The target was a CdiI immunity protein domain-containing protein from Nocardia, possibly a single domain of it: MLCMIYPSGNSATRVAQLANIPHENWMQDWPVEVSDPERLDDFARLLLAHKSDWELSYWLLDLVLDSAESHLATTAAQDDPPERTQQLIDTLVAVYEATRAPAIAERLEYWADLENSDPGEMFRVSPLVREARRRVVAQ

The starting design was a minibinder of 75 residues: MARTYPYNDRHYFEAEYLEDERGPYYRLVLFDADGEPVFERPYSIGRALSEESDAEAESLVRRAKHNLKYRQPDL

The predicted pose of the binder on its target:
Amino acid sequence: MLCMIYPSGNSATRVAQLANIPHENWMQDWPVEVSDPERLDDFARLLLAHKSDWELSYWLLDLVLDSAESHLATTAAQDDPPERTQQLIDTLVAVYEATRAPAIAERLEYWADLENSDPGEMFRVSPLVREARRRVVAQ
Amino acid sequence: MARTYPYNDRHYFEAEYLEDERGPYYRLVLFDADGEPVFERPYSIGRALSEESDAEAESLVRRAKHNLKYRQPDL
Repeated sequence: MLCMIYPSGNSATRVAQLANIPHENWMQDWPVEVSDPERLDDFARLLLAHKSDWELSYWLLDLVLDSAESHLATTAAQDDPPERTQQLIDTLVAVYEATRAPAIAERLEYWADLENSDPGEMFRVSPLVREARRRVVAQ
Repeated sequence: MARTYPYNDRHYFEAEYLEDERGPYYRLVLFDADGEPVFERPYSIGRALSEESDAEAESLVRRAKHNLKYRQPDL
């Protein structure tokens, strides 16, 4: 049974302060609206630093994956160093391993989009999230 | 002008590349079959890099489709 557990009302503001990004209450899909592929490494560092705080990780995970989605959408594969992809997978593995919060597990399943085989419908990051999930399960 | 992306038989998204004092962005609006906006506000606003990119607009639409299916599955 999936329980819809959301972070406390101040958690998005705390993430915005940590990441130095705007947040307004009218933003429907806040992490999408403030994602930034040029700051992907900074956001991933913050996610790792806070991986055990599930309320902060909730937003930081979306911020990192929305930023990575934008990066993959605009960067040719030959221009994307394989080290960046491996670092992102390692970050996702660490997040899978650090938390037992149902809301974080649900967010990672949302991004993995496991029942979707259509590249035009799944996220560009879905294969990376699936790989991180496979590594955790294989242990 | 604006790119259109089907959602279902009765709805579609438009993604429009715009610029304001904060820089470039995409505005997504969900329309019904009669061309009327379904919501009072744009469905989503997403950061754009420095150049218009079909791939980036497609990524924002994919996120919007997933969220809409989750939030309003009967639409």

The site on the target combined helices and loops. It was rich in acidic side chains, including D29, E33, D62, D66, E69, D113 and E121, and also held the aromatic Y110, W111 and F123 and the basic R107 and R124. All structures and outcomes below came from computed predictions of the interface, not from measurements of affinity. Each step made one mutation in the baseline, the best design up to that point, and was compared with it.

Step 1, R63->L in the binder's helix, was predicted to bind worse than the starting design. The mutation exchanged a long, positive side chain for a shorter hydrophobic one. The model could not place either design reliably on the target, so no contacts explained the difference. Arginine stayed.

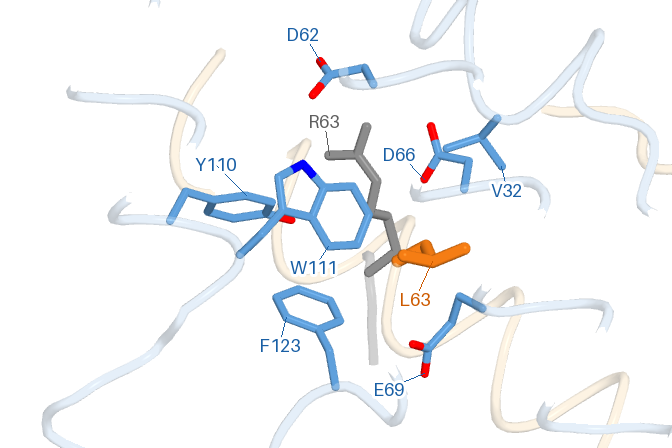
Binder mutation R63->L, with the old side chain in gray, the new one in orange, and target residues including D62, D66, Y110 and W111 in blue. These views use one predicted model apiece and draw its polar contacts as dashes; only those that persist from model to model count as bonds in the text.

In step 2, G46->K in the binder's fourth strand made binding more likely, by the model. With glycine, the binder had no dependable position on the target. With lysine it took one up, and K46 hydrogen-bonded to the backbone of target V32 and S35 and to the S35 side chain. Lysine offers reach and a donor group that glycine lacks, which probably helped anchor the strand. This variant became the baseline.

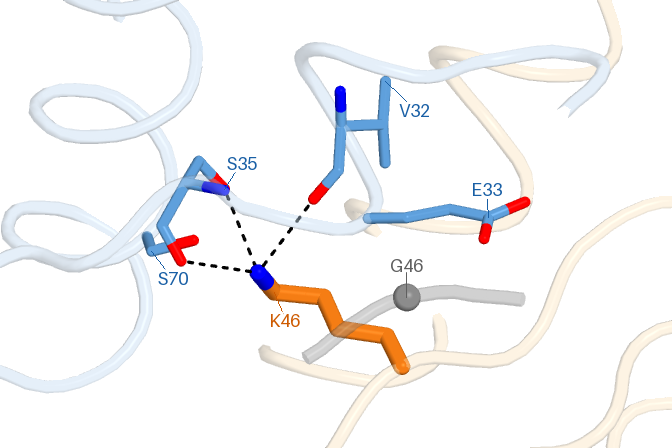
Binder mutation G46->K with target V32, E33, S35 and S70.

Step 3 changed the neighboring residue, I45->D, and predicted binding stayed about the same. Both side chains only grazed target E33. Elsewhere, binder S44 and K46 gained packing on that glutamate, while binder N67 lost its hydrogen bond to target Y110 and binder R71 its salt bridge to target D29. The gains and losses may have offset each other. The baseline kept isoleucine.

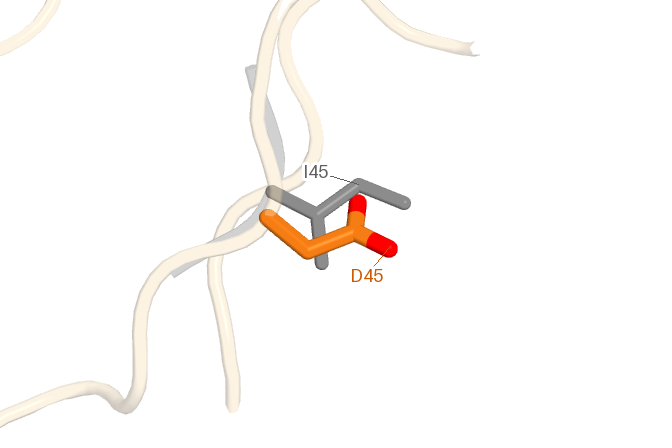
Binder mutation I45->D, with no target residue near enough to be drawn.

With H66->F in the helix, the design of step 4 was predicted to bind worse. Histidine had rested against target Y110 and F123 while hydrogen-bonding to target D113. Phenylalanine keeps a ring but cannot make that bond, a plausible reason why the model no longer settled on a binding position. Histidine was retained.

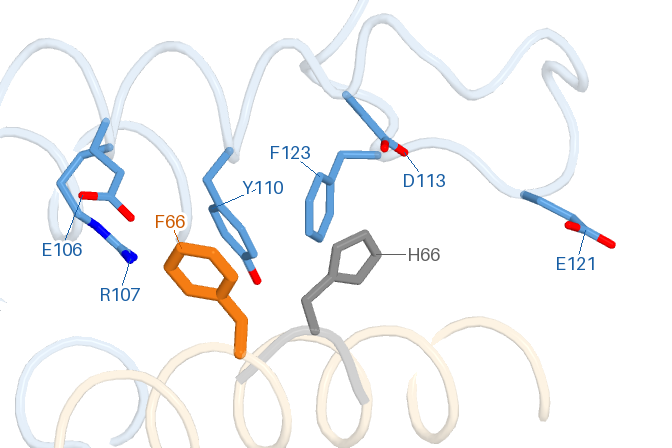
Binder mutation H66->F among target residues including Y110, D113 and F123.

Step 5, K46->L, left the design less likely to bind, by the model. The leucine side chain could not replace lysine's hydrogen bonds to target V32 and S35, and the binder's placement became uncertain. Together with the result for glycine, this suggested that the position needed a polar group as well as size. Lysine remained.

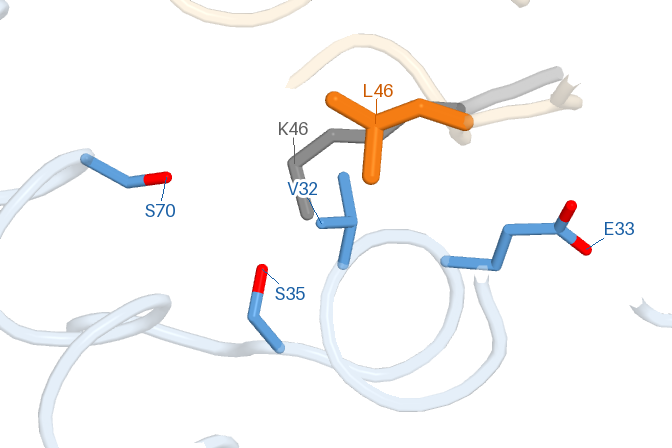
Binder mutation K46->L beside target V32, E33, S35 and S70.

Step 6 introduced Y43->S in the same strand, and the design was predicted to bind better. Tyrosine had only brushed target Q28, D29 and E33, and serine kept a faint contact with D29. Binder E56 now packed against target T74, while binder R71 lost a hydrogen bond to the backbone of target Q28. Removing a bulky, little-used ring may have let the binder settle differently, though the contacts gave no clear cause. S43 joined K46 in the baseline.

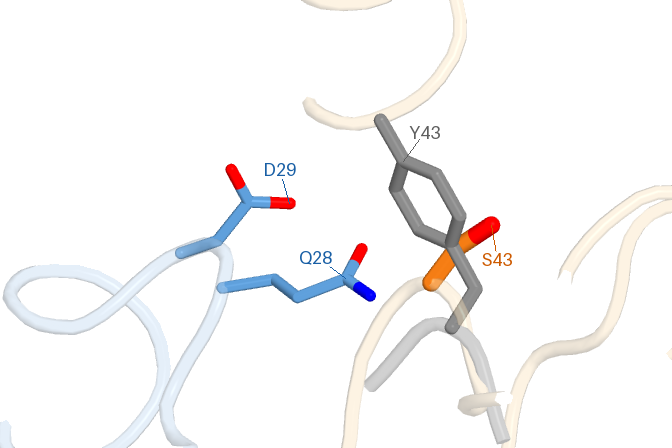
Binder mutation Y43->S near target Q28 and D29.

In step 7, N67->R in the helix was predicted to make binding far worse. Asparagine had linked target D29 and Y110 through hydrogen bonds, whereas the arginine variant could not be placed with confidence. A positive charge might seem well suited to a nearby aspartate, but arginine was probably too long for a space served by a compact amide. The mutation was dropped.

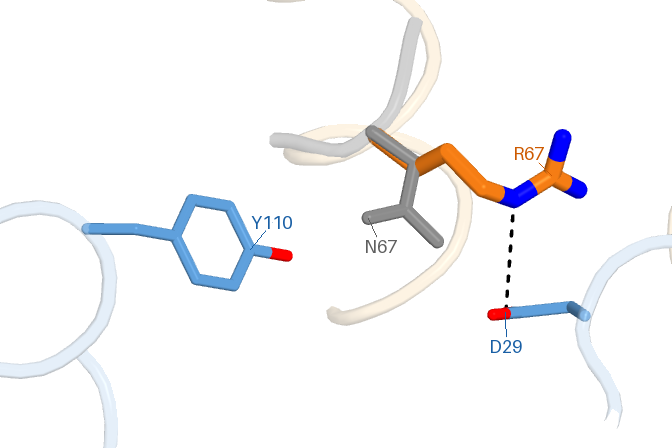
Binder mutation N67->R with target D29 and Y110.

Step 8 reversed a charge on the helix with E56->R, and the model rated binding less likely. Arginine lay against target T74, as glutamate had. The losses were elsewhere: binder R41 and L49 no longer packed against target W26 and T74, respectively, and binder N67 lost its hydrogen bond to target D29. The larger, positive residue apparently disturbed the wider fit, and it was not kept.

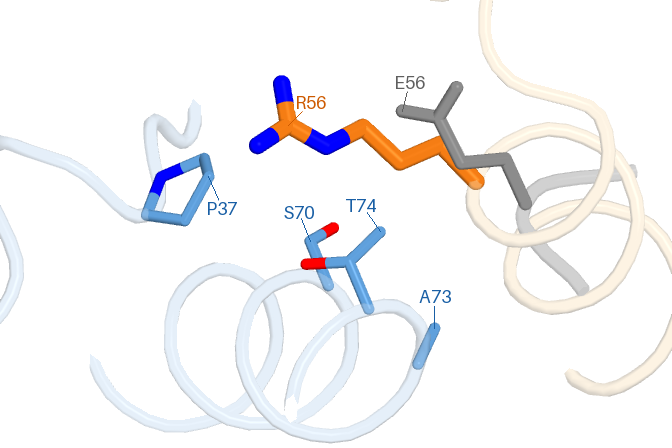
Binder mutation E56->R alongside target P37, S70, A73 and T74.

Step 9, E56->N, was predicted to bind worse than the baseline. The shorter asparagine scarcely reached target T74. Binder L49 also came away from target P37 and T74, although binder I45 gained packing on target E33. Both this variant and the arginine variant separated binder L49 from target T74, which may have mattered more than the contact made by position 56 itself. The baseline was unchanged.

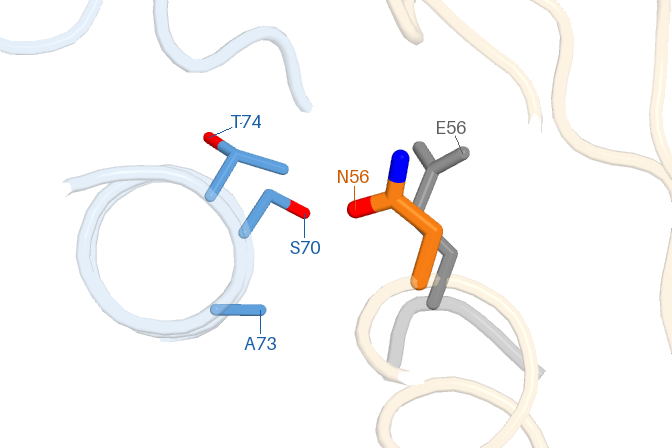
Binder mutation E56->N with target S70, A73 and T74.

Step 10 applied R63->L to the baseline now carrying S43 and K46, and the result was predicted to bind far worse. Here the role of arginine was visible. It packed among target V32, Y110, W111 and F123, hydrogen-bonded to Y110, and formed salt bridges with target D62 and D66, despite the nearby positive charge of target R107. Leucine could offer only hydrophobic contact, and no reliable complex emerged. The pocket seemed to need both a long side chain and a charged tip, so R63 stayed.

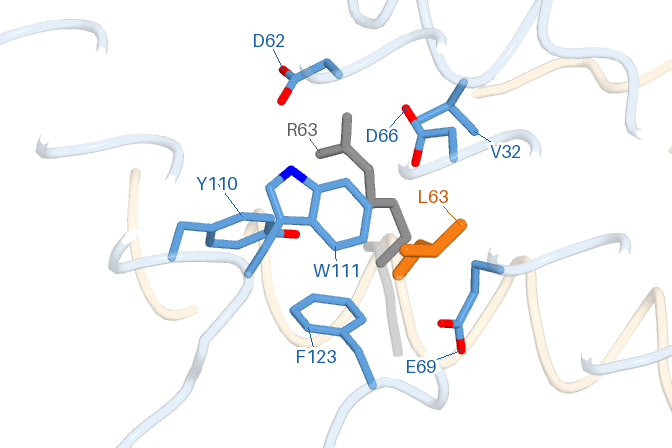
Binder mutation R63->L amid target V32, D62, D66, E69, Y110, W111 and F123.

After N67->L in step 11, binding was far less likely, by the model. Leucine is close to asparagine in size, but its side chain cannot hydrogen-bond to target D29 or Y110, and the binder lost its defined position. Read beside the arginine result, this implied that both compact size and polarity mattered. Asparagine was kept.

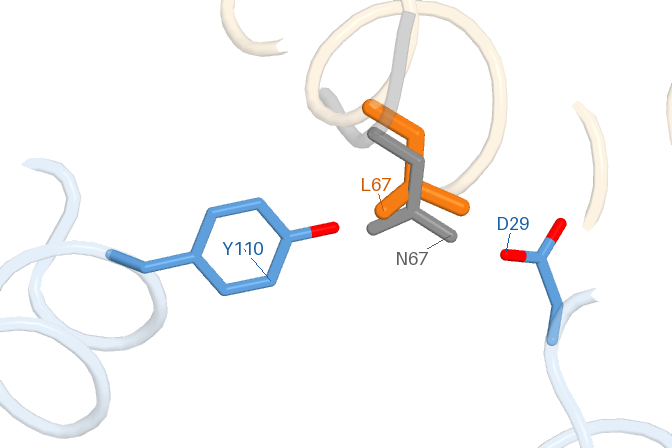
Binder mutation N67->L next to target D29 and Y110.

Step 12, K65->I in the helix, gave a design predicted to bind far worse. Lysine had formed a salt bridge with target E121, and with isoleucine the model found no convincing arrangement of the two proteins. The missing charge was a likely cause, though a beta-branched residue may also have suited the helix less well. Lysine stayed in the baseline.

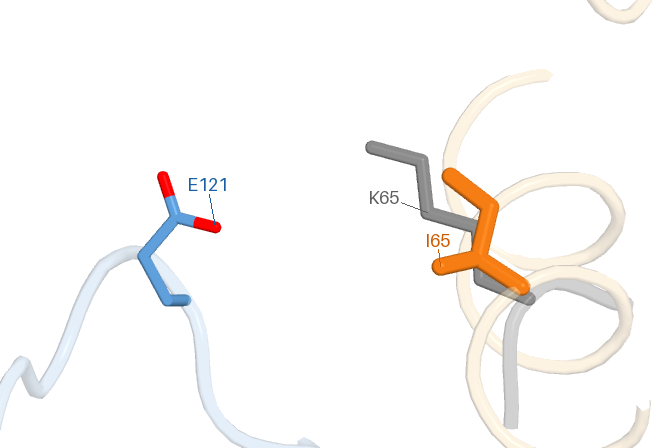
Binder mutation K65->I with target E121.

In step 13, H66->V made predicted binding far worse. Valine still packed against target Y110 and F123, but histidine's hydrogen bond to target D113 was gone. Binder R41 also lost its packing on target W26, as did binder L49 and E56 on target T74. A new salt bridge from binder R63 to target D29 did not compensate. Hydrophobic contact alone appeared insufficient at position 66, and valine was set aside.

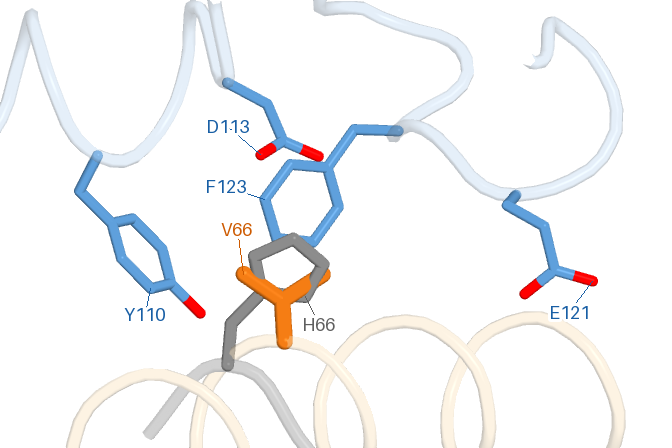
Binder mutation H66->V beside target Y110, D113, E121 and F123.

Step 14 made Y70->E, further along the helix, and the design was predicted to bind far better. Tyrosine had made only glancing contact with target M4 and E106, whereas glutamate formed a salt bridge with target R107. The backbone of binder A55 also gained a hydrogen bond to target R124, while binder R63 lost its packing on target Y110. Pairing with a basic residue in this mostly acidic site probably contributed to the gain. E70 was carried forward.

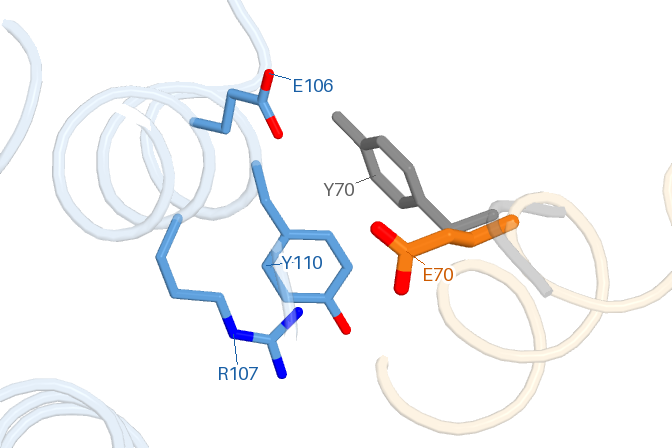
Binder mutation Y70->E with target E106, R107 and Y110.

With H66->Y in step 15, the design was far less likely to bind, by the model. Tyrosine kept the packing on target Y110 but lost histidine's contacts with target F123 and D113. Binder A55 and E58 lost their links to target R124, and binder R62 shifted along the target loop from P119 toward E121 and M122. Tyrosine can donate a hydrogen bond, but its longer, rigid side chain presumably put the donor in an unsuitable place. Histidine remained.

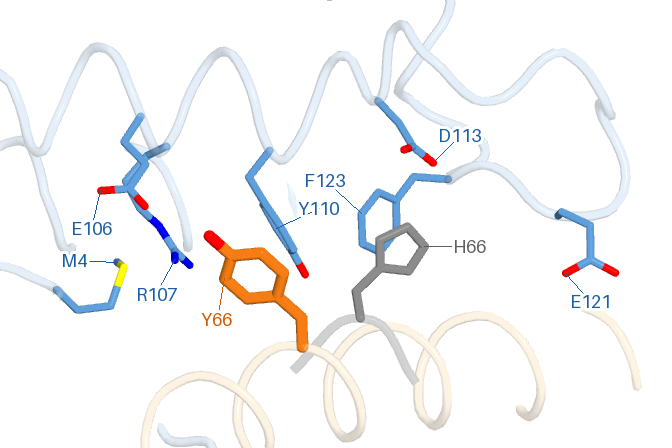
Binder mutation H66->Y among target residues including Y110, D113, E121 and F123.

Step 16, H66->K, was predicted to bind about as well as the baseline. Lysine preserved the packing on target Y110 and F123 and replaced the hydrogen bond to target D113 with a salt bridge. Binder R62 and R63 gained packing on those aromatic residues, while binder E70 lost its salt bridge to target R107. Unlike phenylalanine, valine and tyrosine, lysine seemed able to serve both the rings and the aspartate. With no net gain, the baseline kept H66.

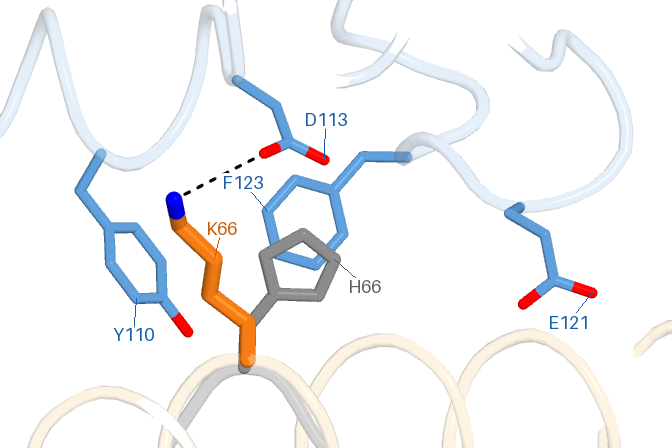
Binder mutation H66->K with target Y110, D113, E121 and F123.

In step 17, the helix mutation R62->H was predicted to make binding far worse. Arginine had hydrogen-bonded to the backbone of target P119, G120 and M122. Histidine bonded to the backbone of target E121 instead and packed along E121 to F123, while binder K65 lost its salt bridge to that glutamate. Arginine's long side chain and broad donor group probably held this loop in a way that a short ring could not. R62 was retained.

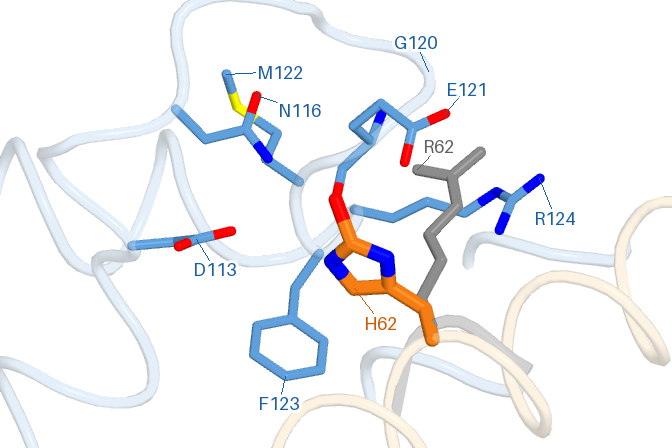
Binder mutation R62->H near target residues including G120, E121, M122, F123 and R124.

Step 18, E56->V, made the design more likely to bind, by the model. Glutamate had packed against target T74, while valine only skimmed A73 and T74. The gains lay elsewhere: binder I45 and R47 formed backbone-to-backbone hydrogen bonds with target E33, and I45 packed against it, although binder L49 left target P37. A small nonpolar residue may have let the strand seat more closely, without the separation of binder L49 from target T74 seen with arginine and asparagine. V56 entered the baseline.

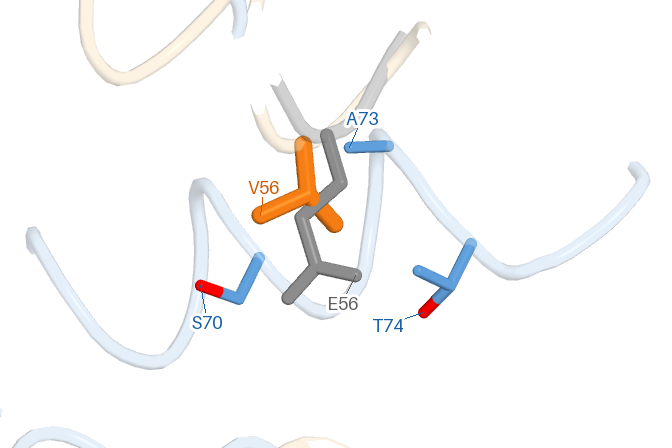
Binder mutation E56->V beside target S70, A73 and T74.

In step 19, I45->Y gave a design predicted to bind worse. Tyrosine still lay against target E33, but binder positions 45 and 47 lost their backbone hydrogen bonds to it. Binder R47 also lost its salt bridge to that residue, and binder A48 its packing on target D36. The bulky ring probably displaced the strand, whereas the smaller aspartate had been tolerated on an earlier baseline. Isoleucine stayed.

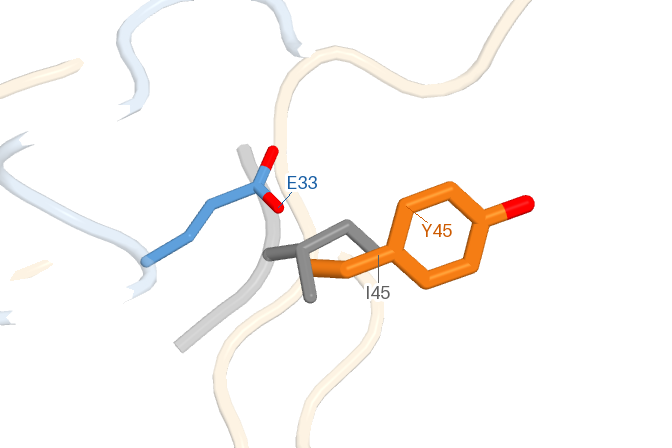
Binder mutation I45->Y with target E33.

The best design of the series carried Y43->S/G46->K/E56->V/Y70->E. It had a confidently modelled interface and was predicted to bind far better than the starting design.

Its sequence was: MARTYPYNDRHYFEAEYLEDERGPYYRLVLFDADGEPVFERPSSIKRALSEESDAVAESLVRRAKHNLKERQPDL

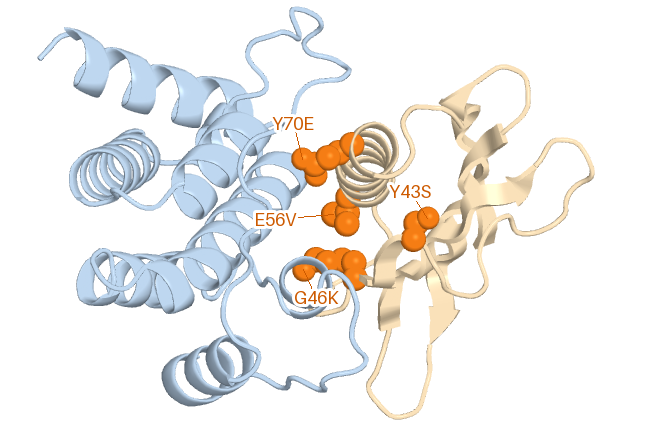
The whole final complex, with the target in pale blue, the binder in pale orange, and the side chains that differ from the start as orange spheres.

For this target, the predictions favored a binder helix bearing well-placed polar and charged side chains. They favored arginine at binder position 62 for the backbone of the target's P119 to M122 loop, and arginine at 63 for target D62 and D66 and the adjoining aromatic residues. Binder position 65 was best served by lysine facing target E121, position 66 by histidine or lysine reaching both the rings and target D113, and position 67 by a compact asparagine between target D29 and Y110. Glutamate was strongly preferred to tyrosine at binder position 70, although its salt bridge to target R107 did not persist in every model.

Along the binder's strand and the following loop, the predictions favored lysine at 46 for hydrogen bonding to target S35, and backbone pairing of binder I45 and R47 with target E33. At the margins they preferred a small serine at binder position 43 and valine at 56, rather than arginine or asparagine there. The changes to avoid, by the model, were hydrophobic replacements at binder positions 46, 63, 65, 66 and 67, and side chains of unsuitable reach or bulk: histidine at 62, arginine at 67, and tyrosine at 45 or 66.